Edits to a helical minibinder against a RimI-like acetylase

Target, a ribosomal protein S18 acetylase RimI-like enzyme from Microbacteriaceae: MTTIRRGVAEDSHSVFLLARQFQTGRVPINIDDFQIAYENVLRHRDQETNVLFVVENDMSVVVGYSLMSVSRLLHASGLTAFLQEIVVDAEERGSGLGSSLVDANESYCVSRGVRQLSMATSRAGEFYHRLGYHAVGEYFKKVLELG

Starting binder: MSRILRMLKRVFEELKEMLSKGEISPDDALYLYEQSYRELWRVAKKNASPEEKEKIKKERREFRKLIRELKKKQ

In silico complex, binder last:
């Protein structure tokens, strides 16, 4: 039986290793920077702006996570959410854990009056289409030079 | 081999690769391994045979030996 719950401090090692597993084309994440970011995600949990879920497999071992940001958009007259990260361990894929994480984030959004949940993806479009999501635009990125 | 031992061996190999690339310090690798070991041992303590428990403990000893050898080069 799999379980989805809010992430806690004791999950940091599992989330770090999962995050490293799927990082491609970028400088590898540094554990010290990760720990700072992870602590900040947990510190802001009471404000409901950084929602970290983890999924445990049938042995109660963390094998996936999702990170959702919740923010207010002026034109939407309410709260919106963006699924920033979703990672399932490679050996656990195909077992429905990804859709279970999305379901948990959707349920959180509904319970908090969040009107929409969105994400950007280059390779998971069919997955999200099956879950009822529609493409609504293009996601643009520019790497900025700092000083 | 059991799911628990398989998971622990994967952590071993991931951390070993990070160490070889200089992406993580020996102390940080040991921390991550020990946290993973503690989580998996909680499951093994309740569910694994004595033989399987010994294989899991041996895996931990091998990782700790690797860390000790790497720290001698500092």
């Amino acid at each position: 039986m799999t379980t989805i719950r809010r992430g806690v401090a004791e999950d940091s090692h599992s989330v770090f290793l999962l995050a490293r597993q799927f990082q491609t084309g970028r400088v590898p994440i540094n554990i010290d920077d990760f720990q700072i970011a992870y602590e900040n995600v947990l510190r802001h949990r009471d404000q409901e702006t950084n929602v970290l879920f983890v999924v445990e497999n049938d042995m109660s071992v963390v094998v996936g996570y999702s990170l959702m940001s919740v923010s207010r958009l002026l034109h939407a007259s309410g709260l919106t959410a963006f699924l920033q990260e979703i990672v399932v361990d490679a050996e656990e894929r195909g077992s429905g854990l990804g859709s279970s994480l999305v379901d948990a984030n959707e349920s959180y959004c509904v319970s908090r009056g969040v009107r929409q949940l969105s994400m950007a993806t280059s390779r998971a479009g069919e997955f999200y289409h099956r879950l009822g999501y529609h493409a609504v635009g293009e996601y643009f990125k520019k790497v900025l030079e700092l000083g | 081999m059991s799911r628990i031992l398989r998971m622990l061996k994967r952590v071993f190999e991931e951390l070993k690769e990070m160490l070889s690339k200089g992406e993580i310090s020996p102390d940080d690798a040991l921390y991550l391994y020990e946290q993973s070991y503690r989580e998996l041992w909680r499951v093994a303590k309740k569910n694994a045979s004595p033989e399987e428990k010994e294989k899991i403990k041996k895996e931990r000893r091998e990782f700790r030996k690797l860390i000790r050898e790497l720290k001698k080069k500092q």

The site combined a helical face of the target (His13, Phe16, Leu17, Arg20 and nearby Ile31), a loop carrying Asp58, Met59 and Val61, and an acidic patch of Asp89, Glu91 and Glu92. The binder met it mainly with its first two helices. All structures and binding effects described here were computed, and none was measured in a laboratory.

Step 1. p.Leu40Val + p.Arg42Lys changed the binder's second helix, where Leu40 rested on target Val61 and Arg42 grazed target Ser60. The variant was predicted to bind more weakly than the starting design. Neither new residue held a steady contact, although binder Gln35 gained a backbone hydrogen bond with target His13. Valine may have been too short to reach Val61, but the edits were not tested separately.

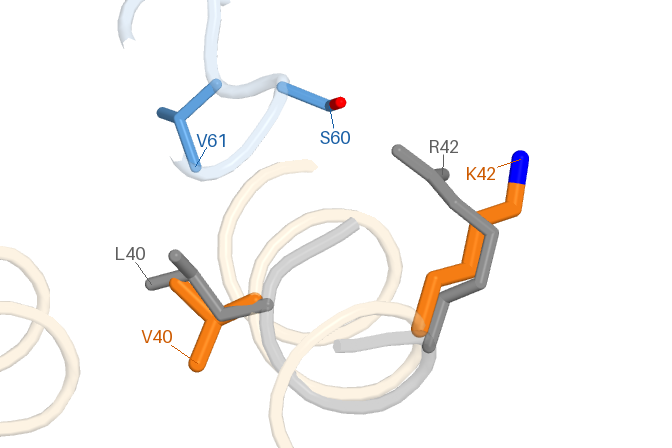
The p.Leu40Val + p.Arg42Lys edits near target Ser60 and Val61, with old side chains gray, new ones orange and target residues blue. The close-ups each come from a single predicted structure, whose polar contacts are dashed; a bond that most other predictions lack is treated as absent in the text.

Step 2. In p.Arg3Gly + p.Val43Leu, both original residues lay against target Met59, and first-helix Arg3 also formed salt bridges with target Asp58 and Glu92. A much weaker binder was expected, and the complex could not be modelled with confidence. Lost charge pairing, a floppier helix or crowding by leucine could each have contributed.

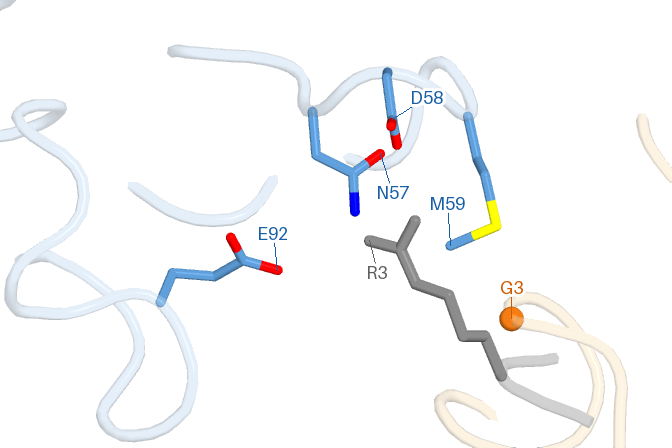
The p.Arg3Gly edit beside target Asp58, Met59 and Glu92.

Step 3. p.Pro50Glu + p.Glu59Val replaced third-helix residues that had no lasting contact with the target. Predicted binding was about the same, and the edits were not kept. The new side chains also stayed clear of the interface, which probably explained the indifference.

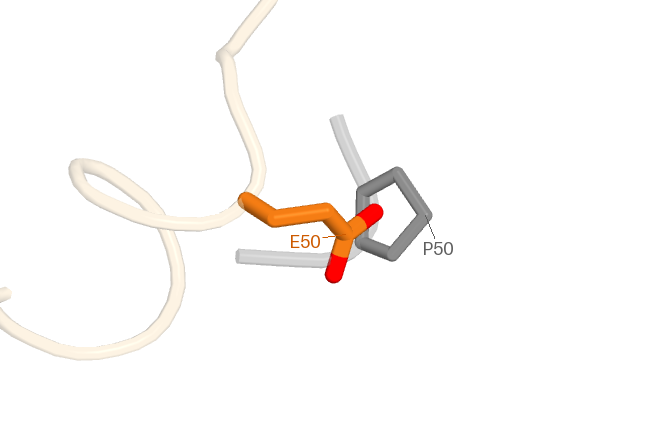
The p.Pro50Glu edit, with no target residue close enough to draw.

Step 4. p.Ser36Pro altered the middle of the second helix, where serine brushed target His13 and Leu17. This design was predicted to bind far more weakly, with no reliable placement on the target. Proline lacks the backbone NH needed for helical hydrogen bonding, so it probably distorted a helix that carried much of the interface.

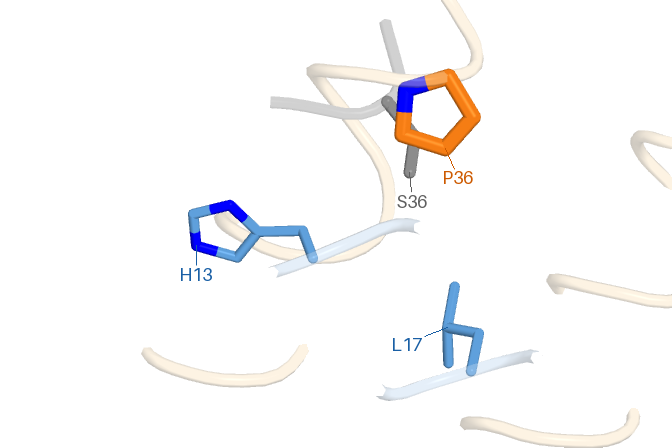
The p.Ser36Pro edit near target His13 and Leu17.

Step 5. p.Val43Ala shortened the second-helix side chain that sat against target Met59. The variant was predicted to bind more tightly and became the working design. Alanine only skimmed target Met59 and Val61, so added contact did not explain the gain. It may have let the helix settle closer, and it also favors helices more than valine does.

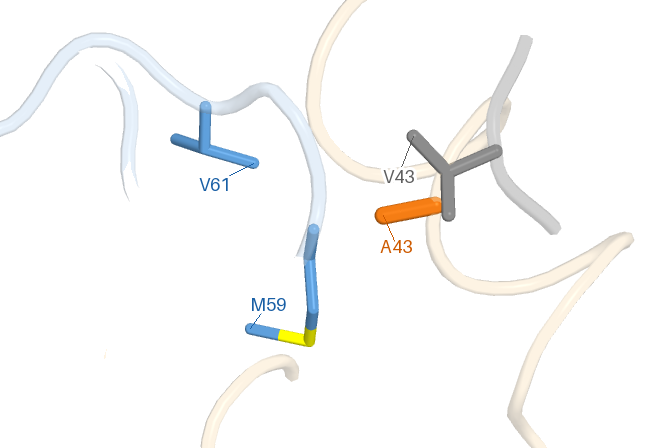
The p.Val43Ala edit beside target Met59 and Val61.

Step 6. p.Glu39Thr replaced a second-helix glutamate that hydrogen-bonded to target His13, Ser14 and the backbone of Val62 while leaning on Val61. The result was expected to be a weaker binder than the working design. Threonine kept only the His13 bond, apparently lacking the reach to link the target's helix and loop. Contacts gained by binder Met7 and Gln35 did not compensate.

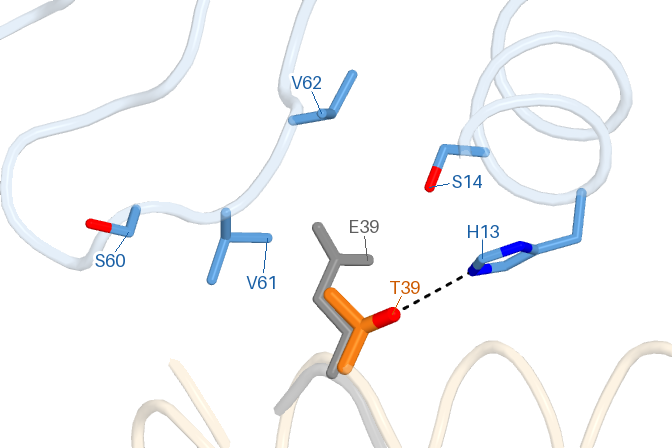
The p.Glu39Thr edit among target His13, Ser14, Val61 and Val62.

Step 7. p.Gln35Ala trimmed a second-helix residue that lay against target His13. Tighter binding was predicted, and the edit joined p.Val43Ala in the working design. Alanine still met His13, and binder Met7 picked up contact with target Val61. A methyl group seemed sufficient here, perhaps sparing the cost of confining a flexible polar side chain.

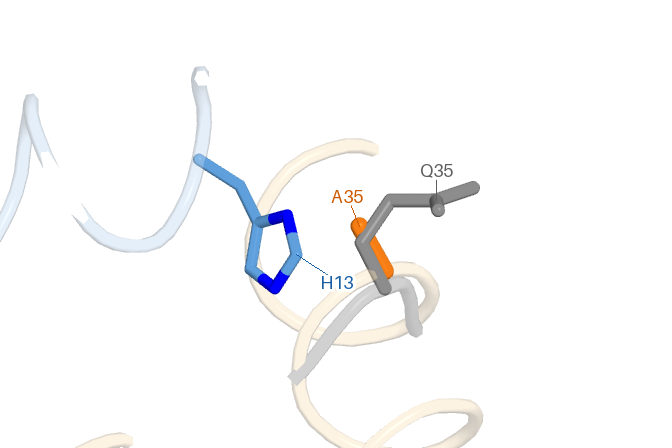
The p.Gln35Ala edit next to target His13.

Step 8. p.Leu32Ile moved the branch point of a second-helix side chain nestled among target His13, Phe16 and Ile31. Predicted binding was essentially unchanged, and leucine stayed. Isoleucine kept Phe16 and traded the other partners for target Leu17, suggesting that this largely hydrophobic patch accepted either shape.

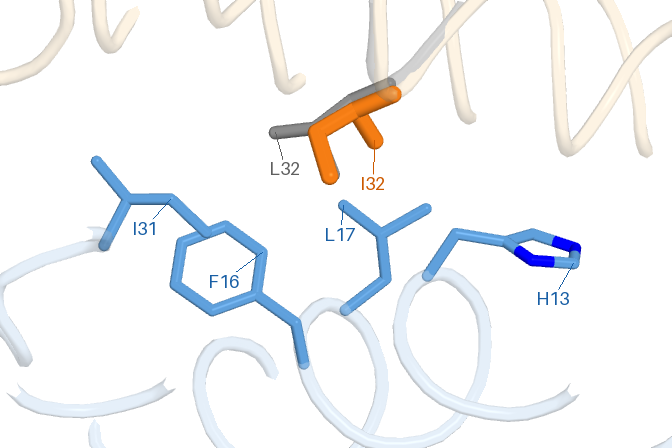
The p.Leu32Ile edit among target His13, Phe16, Leu17 and Ile31.

Step 9. p.Arg6Ile removed a first-helix charge that paired with target Glu91. The variant was expected to bind about as well as the working design and was not adopted. Isoleucine found no steady partner, so the salt bridge appeared dispensable, possibly because binder Arg10 also served that acidic patch.

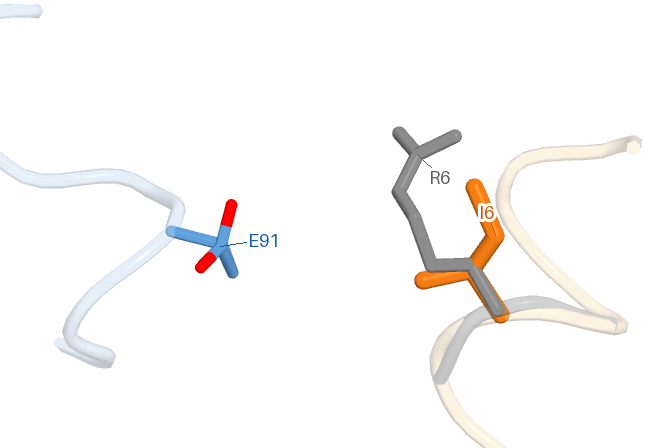
The p.Arg6Ile edit near target Glu91.

Step 10. p.Glu23Lys + p.Asp28Leu exchanged two acidic residues. Glu23, in the loop after the first helix, paired with target Arg20 and lay on Pro28, while second-helix Asp28 touched target Ile31 close to the like-charged Asp32. The design was predicted to bind much more weakly. Lys23 only grazed Pro28, and Leu28 kept Ile31. Binder Glu14 took up Arg20, but binder Arg10 and Leu32 lost packing on target Glu91 and Ile31, respectively. A positive charge near Arg20 was a plausible cause, though the leucine's share remained unknown.

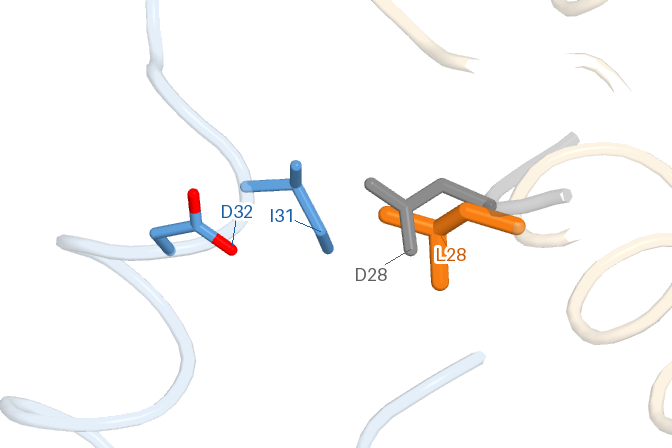
The p.Asp28Leu edit beside target Ile31 and Asp32.

Step 11. p.Glu14Val + p.Ala35Gln changed a first-helix glutamate at the fringe of target Leu17 and Gln21, along with the alanine on target His13. A weaker binder was expected. Val14 remained marginal and glutamine still met His13, but binder Glu39 lost its His13 hydrogen bond, and binder Met7 shifted from target Val61 to Val63 and Glu91. Given step 7, the restored glutamine probably accounted for at least part of the decline.

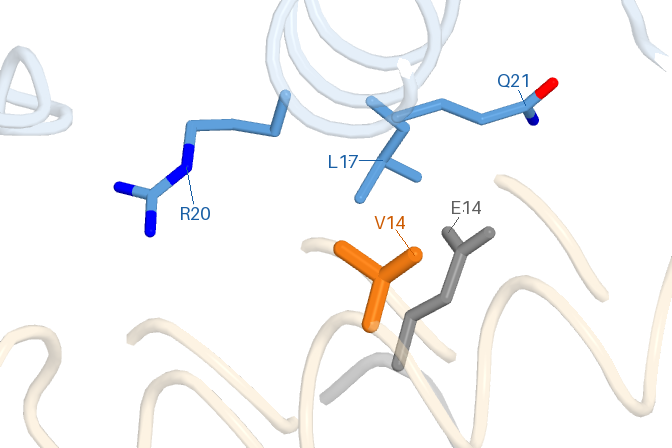
The p.Glu14Val edit near target Leu17, Arg20 and Gln21.

Step 12. p.Glu23Ala + p.Asn47Lys replaced the loop glutamate that engaged target Arg20 and Pro28, and a second-helix asparagine just within reach of target Met59. This variant was predicted to bind more weakly. Neither replacement made a lasting contact, and binder Glu14 again paired with Arg20. Together with step 10, this suggested that Glu14 was a poor stand-in for Glu23, although both steps included another edit.

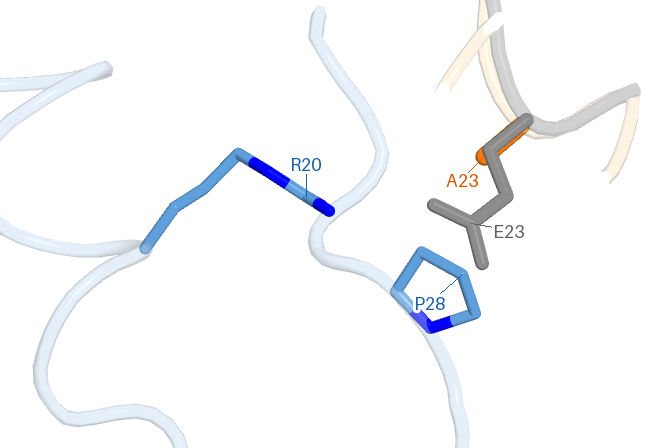
The p.Glu23Ala edit beside target Arg20 and Pro28.

Step 13. p.Arg3Lys + p.Leu15Arg altered the first helix, where Arg3 engaged target Asp58, Met59 and Glu92 and Leu15 lightly touched target Leu17. Far weaker binding was predicted, and no dependable model of the complex emerged. Lysine kept the charge but may not have spanned both acids as arginine's broad guanidinium group did. Equally, a charge at position 15 could have disrupted the binder's own helix packing.

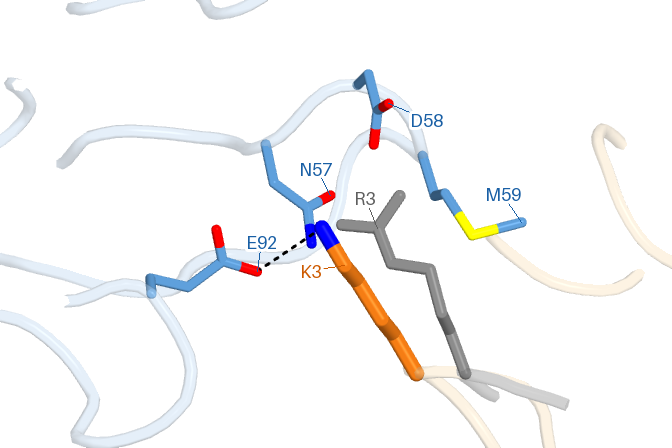
The p.Arg3Lys edit beside target Asp58, Met59 and Glu92.

Step 14. p.Ile4Met swapped a first-helix residue resting on target Met59 for a longer, unbranched one. The design was expected to be a weaker binder. Methionine touched the same partner, so the contacts left the loss unexplained, though the stiffer isoleucine may have fitted better.

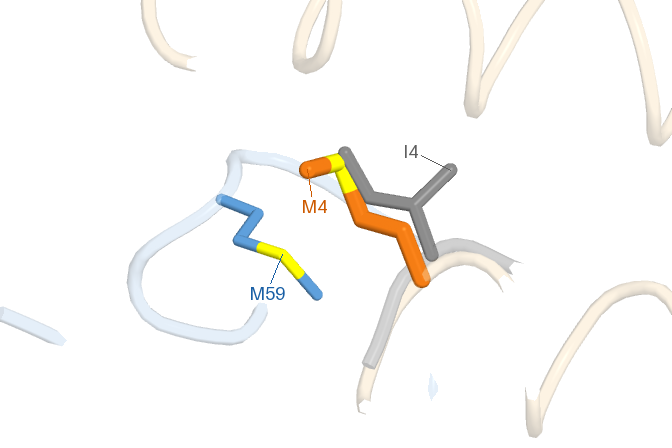
The p.Ile4Met edit next to target Met59.

Step 15. p.Ser2Gly + p.Tyr31Trp combined a change at the binder's amino terminus, where serine had no steady contact, with one in the second helix, where tyrosine skimmed target Ser12, Ile31 and Gln35. The variant was predicted to bind more tightly, and both edits entered the working design. Gly2 remained free, while Trp31 settled against target His13. The larger ring offered a plausible explanation, but its effect was not isolated.

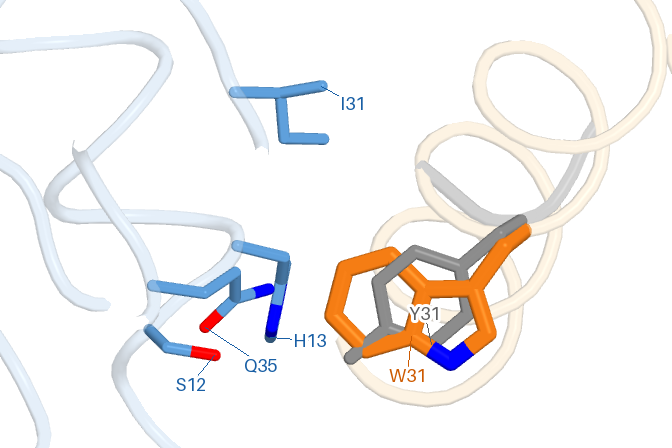
The p.Tyr31Trp edit among target Ser12, His13, Ile31 and Gln35.

Step 16. p.Glu14Phe put an aromatic ring in the first helix, where glutamate had only slight contact with target Leu17 and Arg20. Predicted binding stayed about level, and the edit was not kept. Phenylalanine lay across target Leu17, Arg20 and Gln21, but binder Val11 lost its hold on Leu17, so one contact may simply have displaced another.

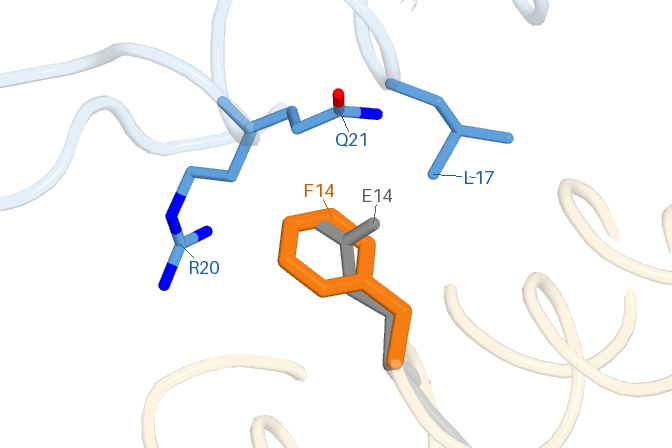
The p.Glu14Phe edit near target Leu17, Arg20 and Gln21.

The best design came from step 15 and carried p.Ser2Gly + p.Tyr31Trp + p.Gln35Ala + p.Val43Ala. It was predicted to bind far more tightly than the starting binder, with a confidently modelled interface.

Final binder: MGRILRMLKRVFEELKEMLSKGEISPDDALWLYEASYRELWRAAKKNASPEEKEKIKKERREFRKLIRELKKKQ

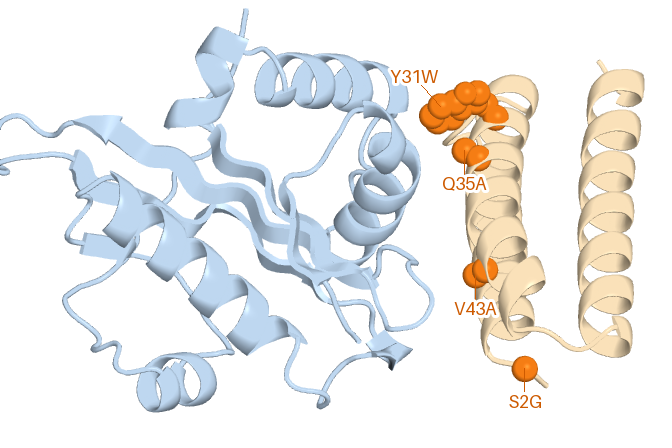
The final complex, with the target pale blue, the binder pale orange and side chains that differ from the start shown as orange spheres.

The predictions favored a binder that surrounded target His13 with a small residue at position 35, a branched hydrophobic one at 32, a far-reaching hydrogen-bond acceptor such as glutamate at 39 and, on paired evidence, tryptophan at 31. Along the target's Met59 and Val61, they favored isoleucine at binder position 4 and alanine at 43, with Met7 and Leu40 supplying further nonpolar contact.

Complementary charges flanked these patches: binder Arg3 faced target Asp58 and Glu92, binder Arg10 faced target Asp89, and binder Glu23 faced target Arg20. Arg3 and Glu23 looked worth preserving, though neither was edited alone, whereas binder positions 6 and 14 each tolerated a hydrophobic replacement. The predictions argued against proline within the second helix, a shorter side chain at 39, and the original bulk at 35 or 43.